Interviewer: The target is a DUF2059 domain-containing protein from Alistipes indistinctus: MKKLFLFTLGAFLLSGFQVHAQSPEFNAKLKQMMEISGANAVQRQLPEQMIQMMQQQMQQNSNQLSENTMQQMKVLFDNSFTQLMDLMVPIYAKYYTEEDLDNIIRFYETPSGRRMADAQPKIATDAMGVAQQWAMQFAQKMGEIFKSAQASEPSSVPGK

The starting minibinder is: SEQRKKIEELLELAKEIVQQQMEQLREKYKELVEEKEKSAGDPEKYYKTFAKIIPVKAKMALVQRLLNFLDIMEALQ

This is the structural model for those sequences.
């Protein structure tokens, strides 16, 4: 499986899809843009959430991860993420110019740009609570509507 | 090599732990679905239980992303 997967990936990359070479400077700017904009925020959260999950699960089984093991895993996740980012660079390079990257980076270096990038994961977290509260209110309203419909024609409205 | 073997052991440990978390979430999801089905004659309770499923499904989606990323990490070795 691992050998076949690597072989298939290699063959796919060589199969005649033209990828123009990018300068190291352009690729470095693209990675900078993806980092400072928070585009990688969800991916950057995965190692921390993984470690928290592992610590919680090990504690439930009366075990603990050593700090050395946790640090090794964090390094492994970061290196794997860097490798994945390198694979994504040619895809992004099809759609962005260097001028685009300069303008985007400059925006995110402003105080408002920094605040926007820092706030996005926090807003996403808070929005989950709002979504759940909205769903609870929706459930209450749907219950009221169905009760009214049953009072009018209770036998003609199957249990949807 | 010794480092490759250690990396494979760490990935296996992480995958096992994340799979256990997914199994716990699936069990919670199953309990909530059963509660929702028992409430079929009470639309208010039915949809309140549905609202409780939303965060569980969201966390299951996150844990699935972790499992997928661990598979990618394994392939990059």
């Amino acid at each position: 499986m691992k050998k076949l997967f690597l072989f298939t990936l290699g063959a796919f990359l060589l199969s005649g899809f033209q990828v123009h070479a990018q300068s190291p400077e352009f690729n470095a700017k693209l990675k900078q843009m993806m980092e400072i904009s928070g585009a990688n925020a969800v991916q950057r959260q995965l190692p921390e959430q993984m470690i928290q999950m592992m610590q919680q699960q090990m504690q439930q089984n009366s075990n603990q991860l050593s700090e050395n093991t946790m640090q090794q895993m964090k390094v492994l996740f970061d290196n794997s993420f860097t490798q994945l980012m390198d694979l994504m660079v040619p895809i992004y390079a099809k759609y962005y110019t260097e001028e685009d990257l300069d303008n985007i980076i400059r925006f995110y270096e402003t105080p408002s740009g920094r605040r926007m990038a820092d706030a996005q994961p926090k807003i996403a977290t808070d929005a989950m609570g709002v979504a759940q509260q909205w769903a609870m209110q929706f459930a209450q309203k749907m219950g009221e509507i169905f009760k009214s419909a049953q009072a009018s024609e209770p036998s003609s409205v199957p249990g949807k | 090599s010794e480092q490759r073997k250690k990396i494979e052991e760490l990935l296996e440990l992480a995958k096992e732990i994340v799979q256990q978390q997914m199994e716990q979430l699936r069990e919670k999801y199953k309990e909530l679905v059963e509660e929702k089905e028992k409430s079929a004659g009470d639309p208010e309770k039915y949809y309140k239980t549905f609202a409780k499923i939303i965060p569980v499904k969201a966390k299951m989606a996150l844990v699935q992303r972790l499992l997928n990323f661990l598979d990618i990490m394994e392939a990059l070795q």

All structures and changes in binding here are predictions, not measurements.

The first mutant combines p.Leu11Asn and p.Phe69Asp. Binder Leu11 rests on target Leu76, and binder Phe69 on target Leu46, Ser80 and Phe81. What happens?

Designer: It is less likely to bind, by the model, so the starting design remains the current lead. The mutant cannot be placed reliably. Polar groups probably suit this greasy surface poorly, though neither mutation is tested alone.

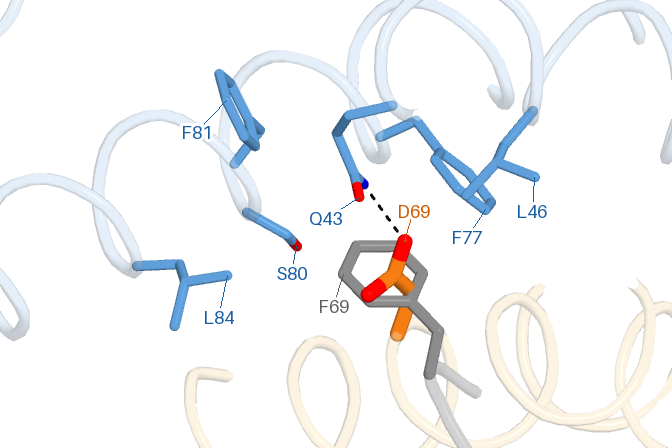
The site of p.Phe69Asp, with the old side chain gray, the new one orange, and target residues including Leu46, Ser80 and Phe81 blue. In every panel, a dashed line is a polar contact in that particular model; a bond that most other predictions lack is treated as absent in the text.

Interviewer: What about p.Ala40Lys with p.Leu66Met? Ala40, in the binder's loop, has no stable contact, while Leu66 in helix 2 meets target Leu46, Met50 and Met53.

Designer: The pair is predicted to be beneficial and gives the new lead. Lys40 finds no steady partner, while Met66 keeps the old contacts and adds target Gln49. Methionine's flexible reach may help, but its effect is not isolated here.

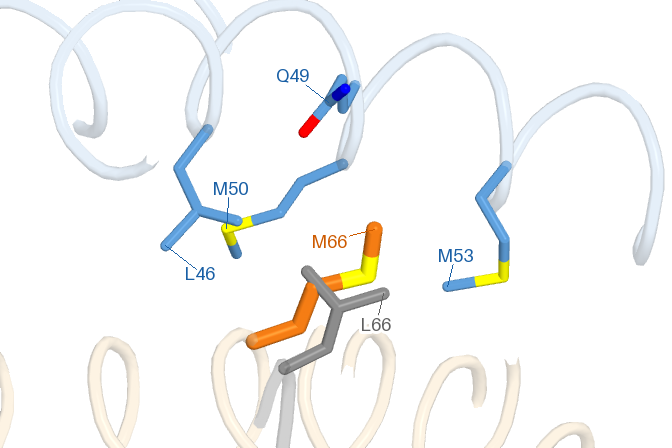
p.Leu66Met among target Leu46, Gln49, Met50 and Met53.

Interviewer: Binder Phe69 now touches target Leu46, Met50, Ser80 and Phe81. How does p.Phe69Tyr fare?

Designer: It is predicted to be neutral and is not kept. Tyrosine lies against target Leu46, Pro47 and Met50 and hydrogen-bonds to the Phe77 backbone. That bond may only repay the cost of stripping water from the hydroxyl.

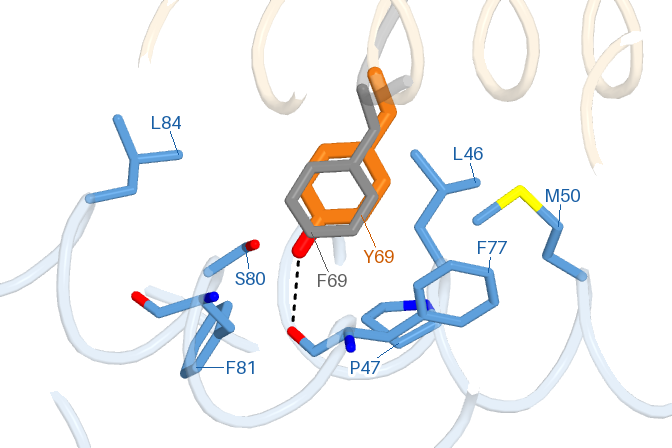
p.Phe69Tyr near target Leu46, Pro47, Met50 and Phe77.

Interviewer: And p.Ile7Val, where helix 1 leans on target Leu76?

Designer: The computed effect is neutral, so the current lead stands. Valine reaches the same leucine, suggesting that isoleucine's extra carbon adds little.

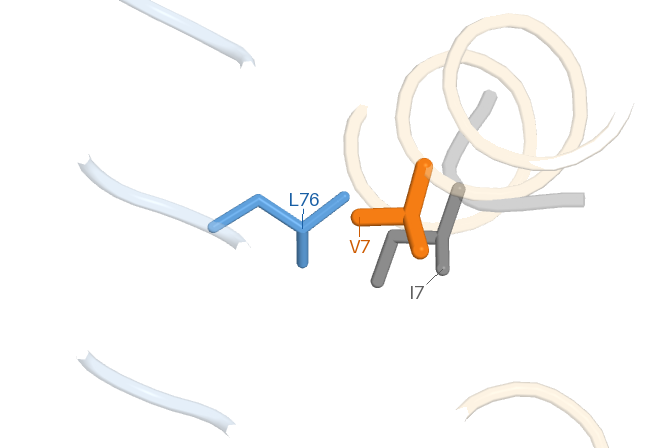
p.Ile7Val beside target Leu76.

Interviewer: Pro55, in the binder's helix 2, contacts target Gln132. What does p.Pro55Met do?

Designer: By the model, the mutant is about as likely to bind, and it is set aside. Met55 adds target Met136, but binder Lys48 loses that same partner, so gains and losses may cancel.

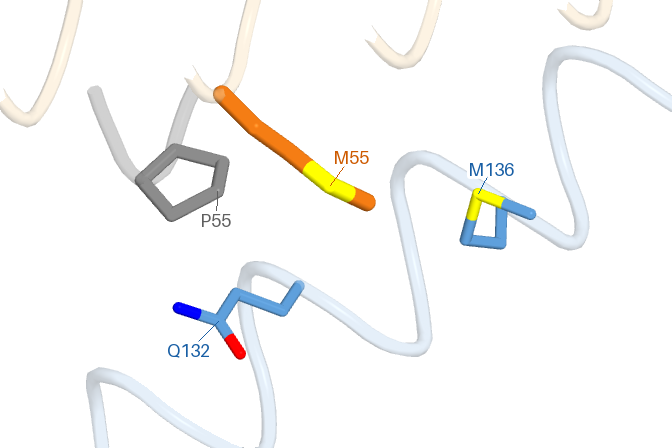
p.Pro55Met with target Gln132 and Met136.

Interviewer: Suppose p.Pro55Met comes with p.Ile7Ala, p.Gln21Arg and p.Tyr47Phe. Gln21 in helix 1 touches target Met53 and Gln57, and Tyr47 in helix 2 touches target Phe138, Ala139 and Met142.

Designer: That is computed to be favorable, and all four enter the current lead. Ala7 and Arg21 keep their predecessors' partners, and Met55 again adds target Met136. Phe47 trades target Phe138 for Gly143 and Phe146. Losing the hydroxyl may let the ring settle on this nonpolar patch, but the gain belongs to the set.

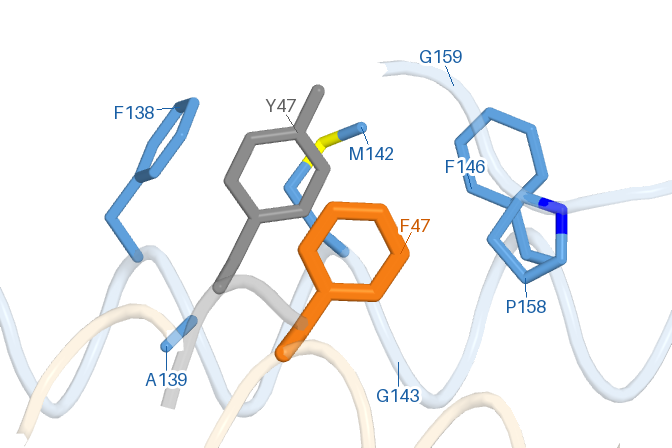
p.Tyr47Phe near target Phe138, Ala139, Met142, Gly143 and Phe146.

Interviewer: What of p.Glu12Asp, at a helix 1 position with no lasting target contact?

Designer: It is predicted to be neutral, and Glu12 stays. Aspartate has no steady partner either and carries the same charge, which probably explains it.

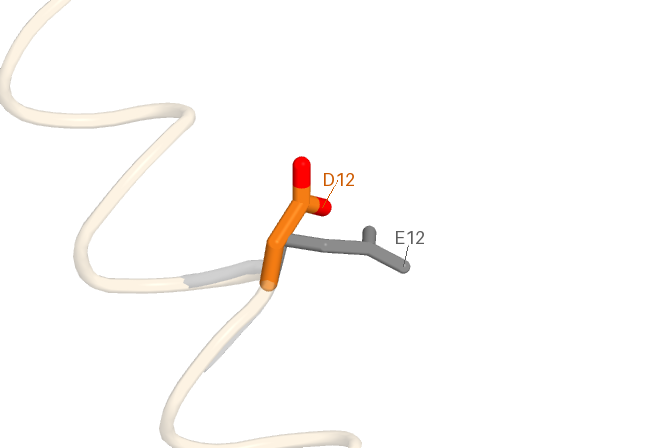
p.Glu12Asp, with no target residue close enough to draw.

Interviewer: Next come p.Lys6Gln, p.Ala14Val, p.Met66Arg and p.Phe69Ile. In helix 1, Lys6 grazes target Gln72 and Ala14 meets target Met54. Binder Met66 touches target Gln49 and Met50, and binder Phe69 touches target Pro47, Met50 and Phe77.

Designer: This mutant is far less likely to bind, by the model, and is dropped. No trustworthy arrangement of the complex emerges. Putting arginine's charge among hydrophobic side chains is a plausible cause, though any of the four could contribute.

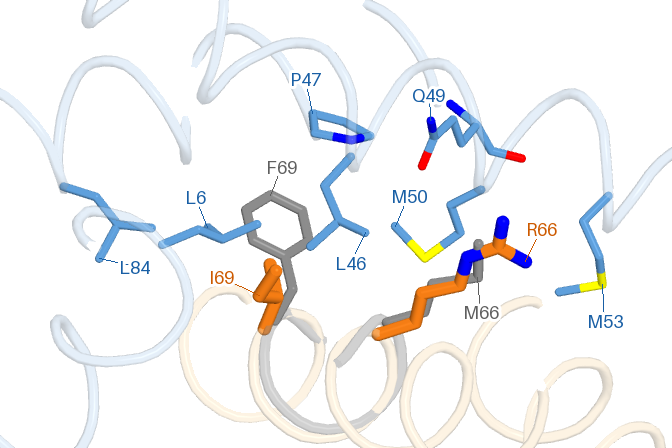
p.Phe69Ile and p.Met66Arg laid onto the earlier design's pose, near target Leu46, Pro47, Gln49 and Met50.

Interviewer: What if p.Phe69Ile is paired instead with p.Ala7Phe, whose alanine touches target Leu76?

Designer: The pair is predicted to be deleterious and is discarded. Ile69 contacts target Leu46 and Met50, losing Pro47 and Phe77. Phe7 holds target Leu76, but binder Leu10 and Leu11 lose it. The new ring may crowd its neighbors, while isoleucine may not span the old ring's site.

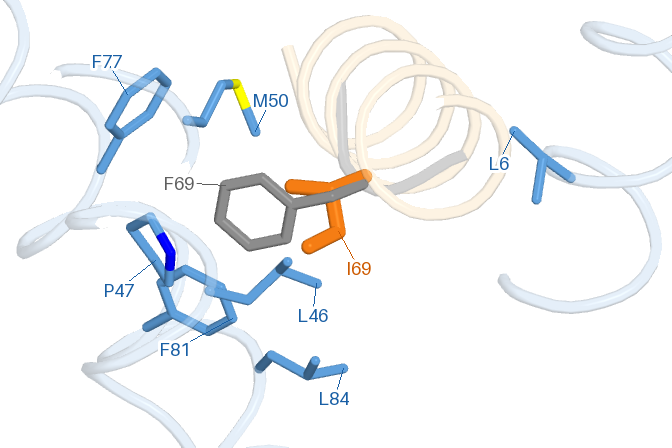
p.Phe69Ile near target Leu46, Pro47, Met50 and Phe77.

Interviewer: How about p.Pro43Ile and p.Leu70Met, both in helix 2? Pro43 sits against target Gly143, Phe146, Lys147 and Gln150, and binder Leu70 against target Met50 and Phe77.

Designer: They are computed to be unfavorable, leaving the current lead unchanged. Ile43 retains only target Phe146, and Met70 only target Met50. Either loss of close packing could be responsible.

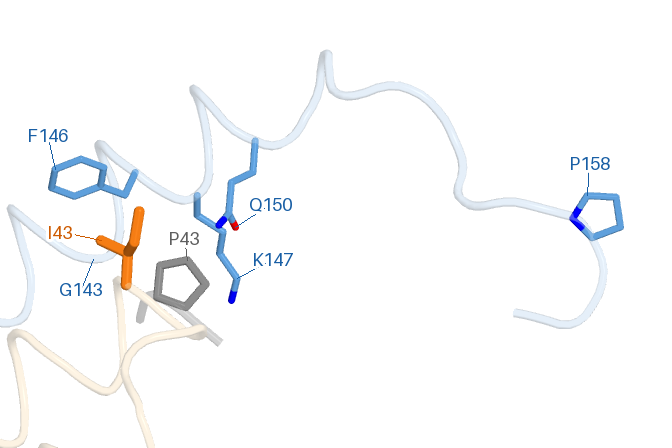
p.Pro43Ile facing target Gly143, Phe146, Lys147 and Gln150.

Interviewer: And p.Met66Leu alone, replacing the methionine that touches target Gln49 and Met50?

Designer: It is predicted to be strongly deleterious, so Met66 stays. Leucine keeps only target Met50. Binder Val18 also loses target Met50 and Met54, and binder Glu44 loses its salt bridge to target Lys147. The long, unbranched side chain seems to help seat the wider interface.

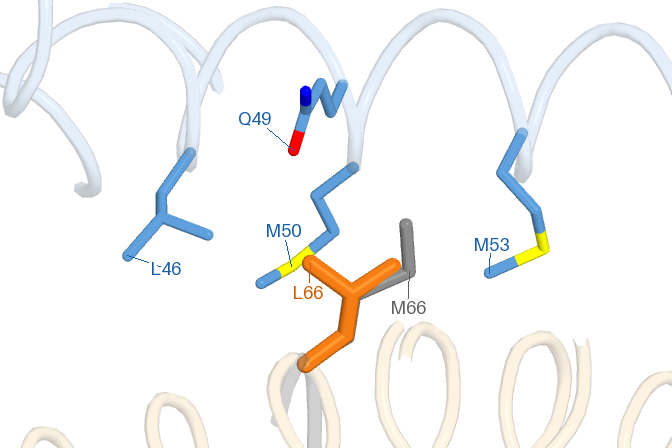
p.Met66Leu among target Leu46, Gln49, Met50 and Met53.

Interviewer: Another mutant carries p.Gln20Leu, p.Pro43Tyr, p.Glu44Asn and p.Tyr46Gln. Binder Gln20 hydrogen-bonds to target Asn61, binder Pro43 and Glu44 cover the patch around target Gly143 and Lys147, and binder Tyr46 brushes target Gly159 and Lys160.

Designer: The model makes it less likely to bind, and it is not kept. Leu20 rests on target Gln57 without the hydrogen bond, and Tyr43 keeps only target Phe146 and Gln150. Asn44 swaps the salt bridge for a hydrogen bond to the target's Glu144 backbone, and Gln46 has no stable partner. The lost polar pairings and proline packing may both matter.

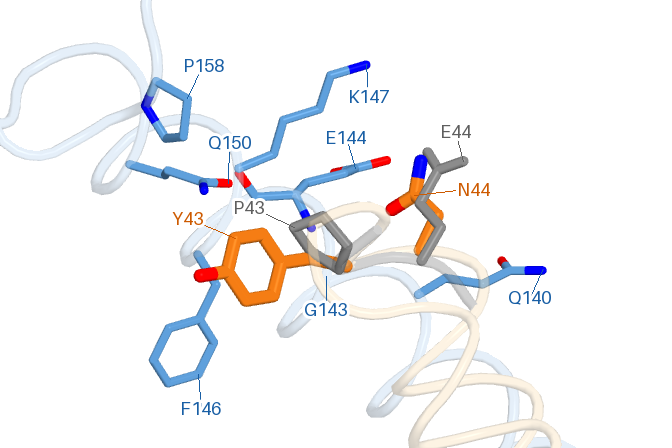
p.Pro43Tyr and p.Glu44Asn near target Glu144, Phe146, Lys147 and Gln150.

Interviewer: Binder Arg65 lies against target Leu46. What follows from p.Arg65Leu with p.Phe69Ile, at the ring touching target Pro47, Met50 and Phe77?

Designer: The combination is computed to be highly unfavorable, and the current lead holds. Leu65 loses steady contact, Ile69 meets target Met50 and Phe81, and binder Met66 slips off target Gln49. Both replacements may be too short. Every mutant with Ile69 fares worse, though always alongside other mutations.

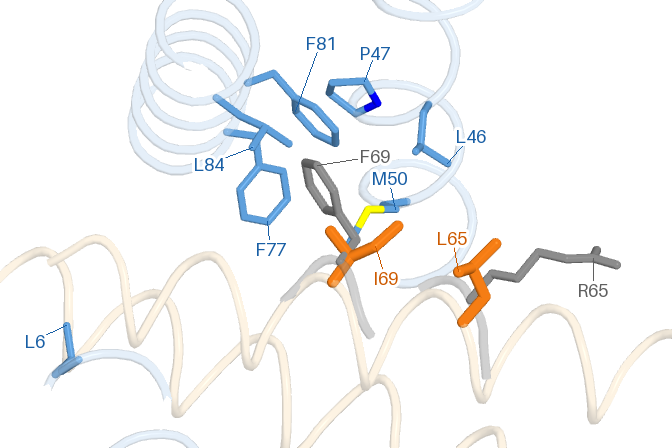
p.Phe69Ile and p.Arg65Leu near target Leu46, Met50, Phe77 and Phe81.

Interviewer: Consider p.Ala7Ile with p.Met73Leu. Ala7 touches target Leu76, and the binder's Met73, in helix 2, touches target Leu76, Phe77 and Ser80.

Designer: The prediction is neutral, and neither is carried forward. Ile7 keeps target Leu76, while Leu73 keeps target Phe77 and Ser80. Both positions appear to accept more than one aliphatic shape.

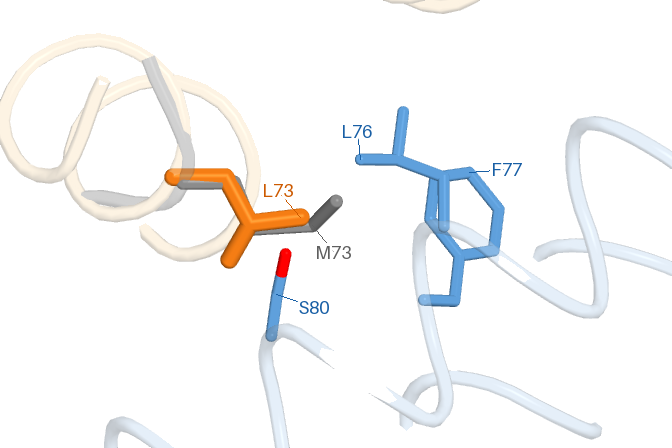
p.Met73Leu beside target Leu76, Phe77 and Ser80.

Interviewer: And p.Lys6Thr with p.Met66Ile? The lysine skims target Gln72, and the methionine still meets target Gln49 and Met50.

Designer: Binding becomes less likely, by the model, so both are dropped. Thr6 has no lasting contact, and Ile66 touches target Met50 and Met53 but misses Gln49. That echoes leucine and suggests that branching fits poorly here, although Thr6 may contribute.

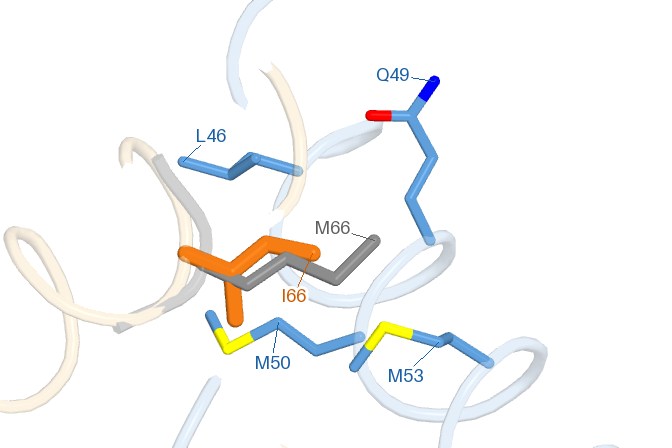
p.Met66Ile with target Leu46, Gln49, Met50 and Met53.

Interviewer: What does p.Met73Val do to the binder methionine lying on target Leu76, Phe77 and Ser80?

Designer: It is predicted to be beneficial and joins the current lead. Val73 keeps target Leu76 and Ser80 and gives up Phe77, while the binder's own Leu76 gains target Ser80. Being smaller than methionine or leucine, valine may let the helix end draw closer.

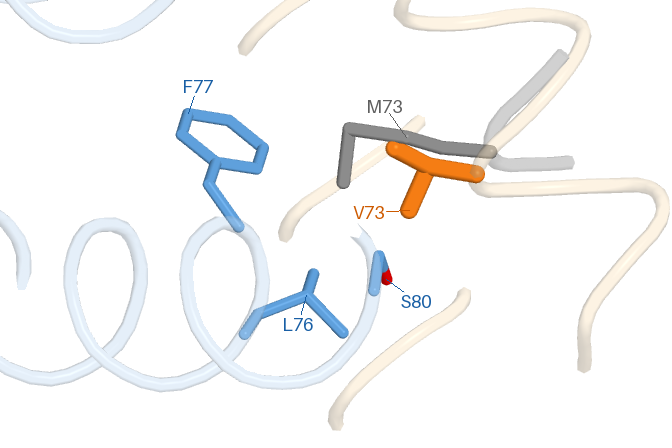
p.Met73Val beside target Leu76, Phe77 and Ser80.

Interviewer: In that background, what about p.Phe69Tyr? The ring still touches target Pro47, Met50 and Phe77.

Designer: It is again computed to be neutral, so Phe69 stays. Tyrosine keeps those partners and adds target Leu46, and binder Ile72 and Leu76 reach target Leu84. The added contacts do not explain the unchanged outcome.

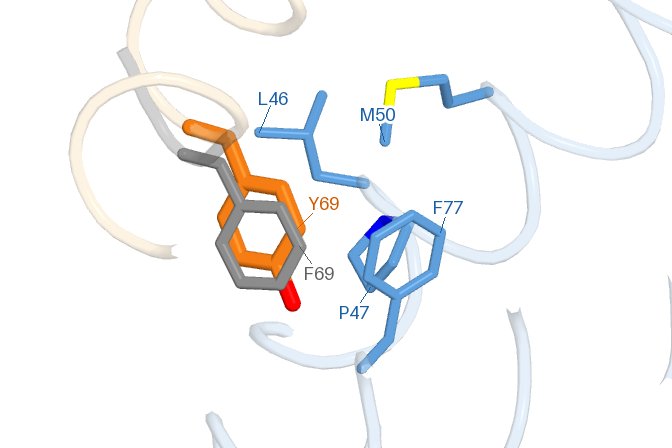
p.Phe69Tyr among target Leu46, Pro47, Met50 and Phe77.

Interviewer: Which design comes out best overall?

Designer: The one carrying p.Ile7Ala, p.Gln21Arg, p.Ala40Lys, p.Tyr47Phe, p.Pro55Met, p.Leu66Met and p.Met73Val. By the model, it is far more likely to bind than the start, and its interface is predicted with confidence.

Its sequence is: SEQRKKAEELLELAKEIVQQRMEQLREKYKELVEEKEKSKGDPEKYFKTFAKIIMVKAKMALVQRMLNFLDIVEALQ

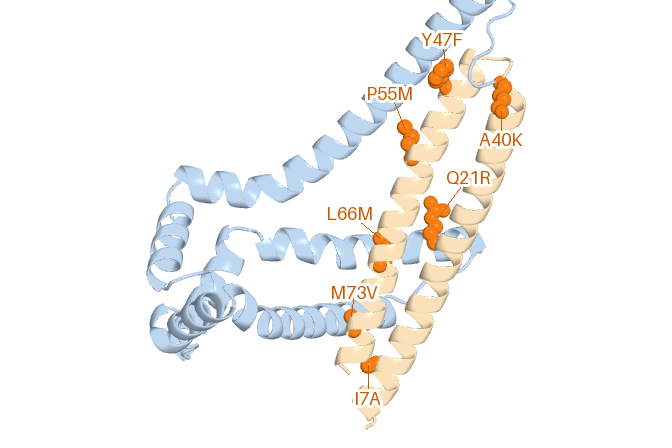
The whole final complex, with the target pale blue, the binder pale orange and side chains that differ from the start as orange spheres.

Interviewer: So what does this target want from a binder?

Designer: The predictions favor well-fitted hydrophobic side chains along its methionine-rich helices. In binder helix 1, Leu10, Ala14, Ile17 and Val18 cover target Met50, Met54, Met73 and their neighbors, while position 7 accepts alanine, valine or isoleucine. In helix 2, the clearest preferences are methionine at 66, reaching target Gln49 and Met50, and compact valine at 73. Position 69 takes phenylalanine or tyrosine about equally well.

Combined mutations suggest, less firmly, keeping binder Pro43 and Phe47 against target Phe146, binder Arg65 against target Leu46, and binder Leu70 against target Phe77. They also support pairing binder Glu44 with target Lys147 and binder Gln20 with target Asn61.

The predictions argue against leucine at 66 and, more tentatively, against isoleucine or charge at 66 and 69 and bulky replacements for Pro43.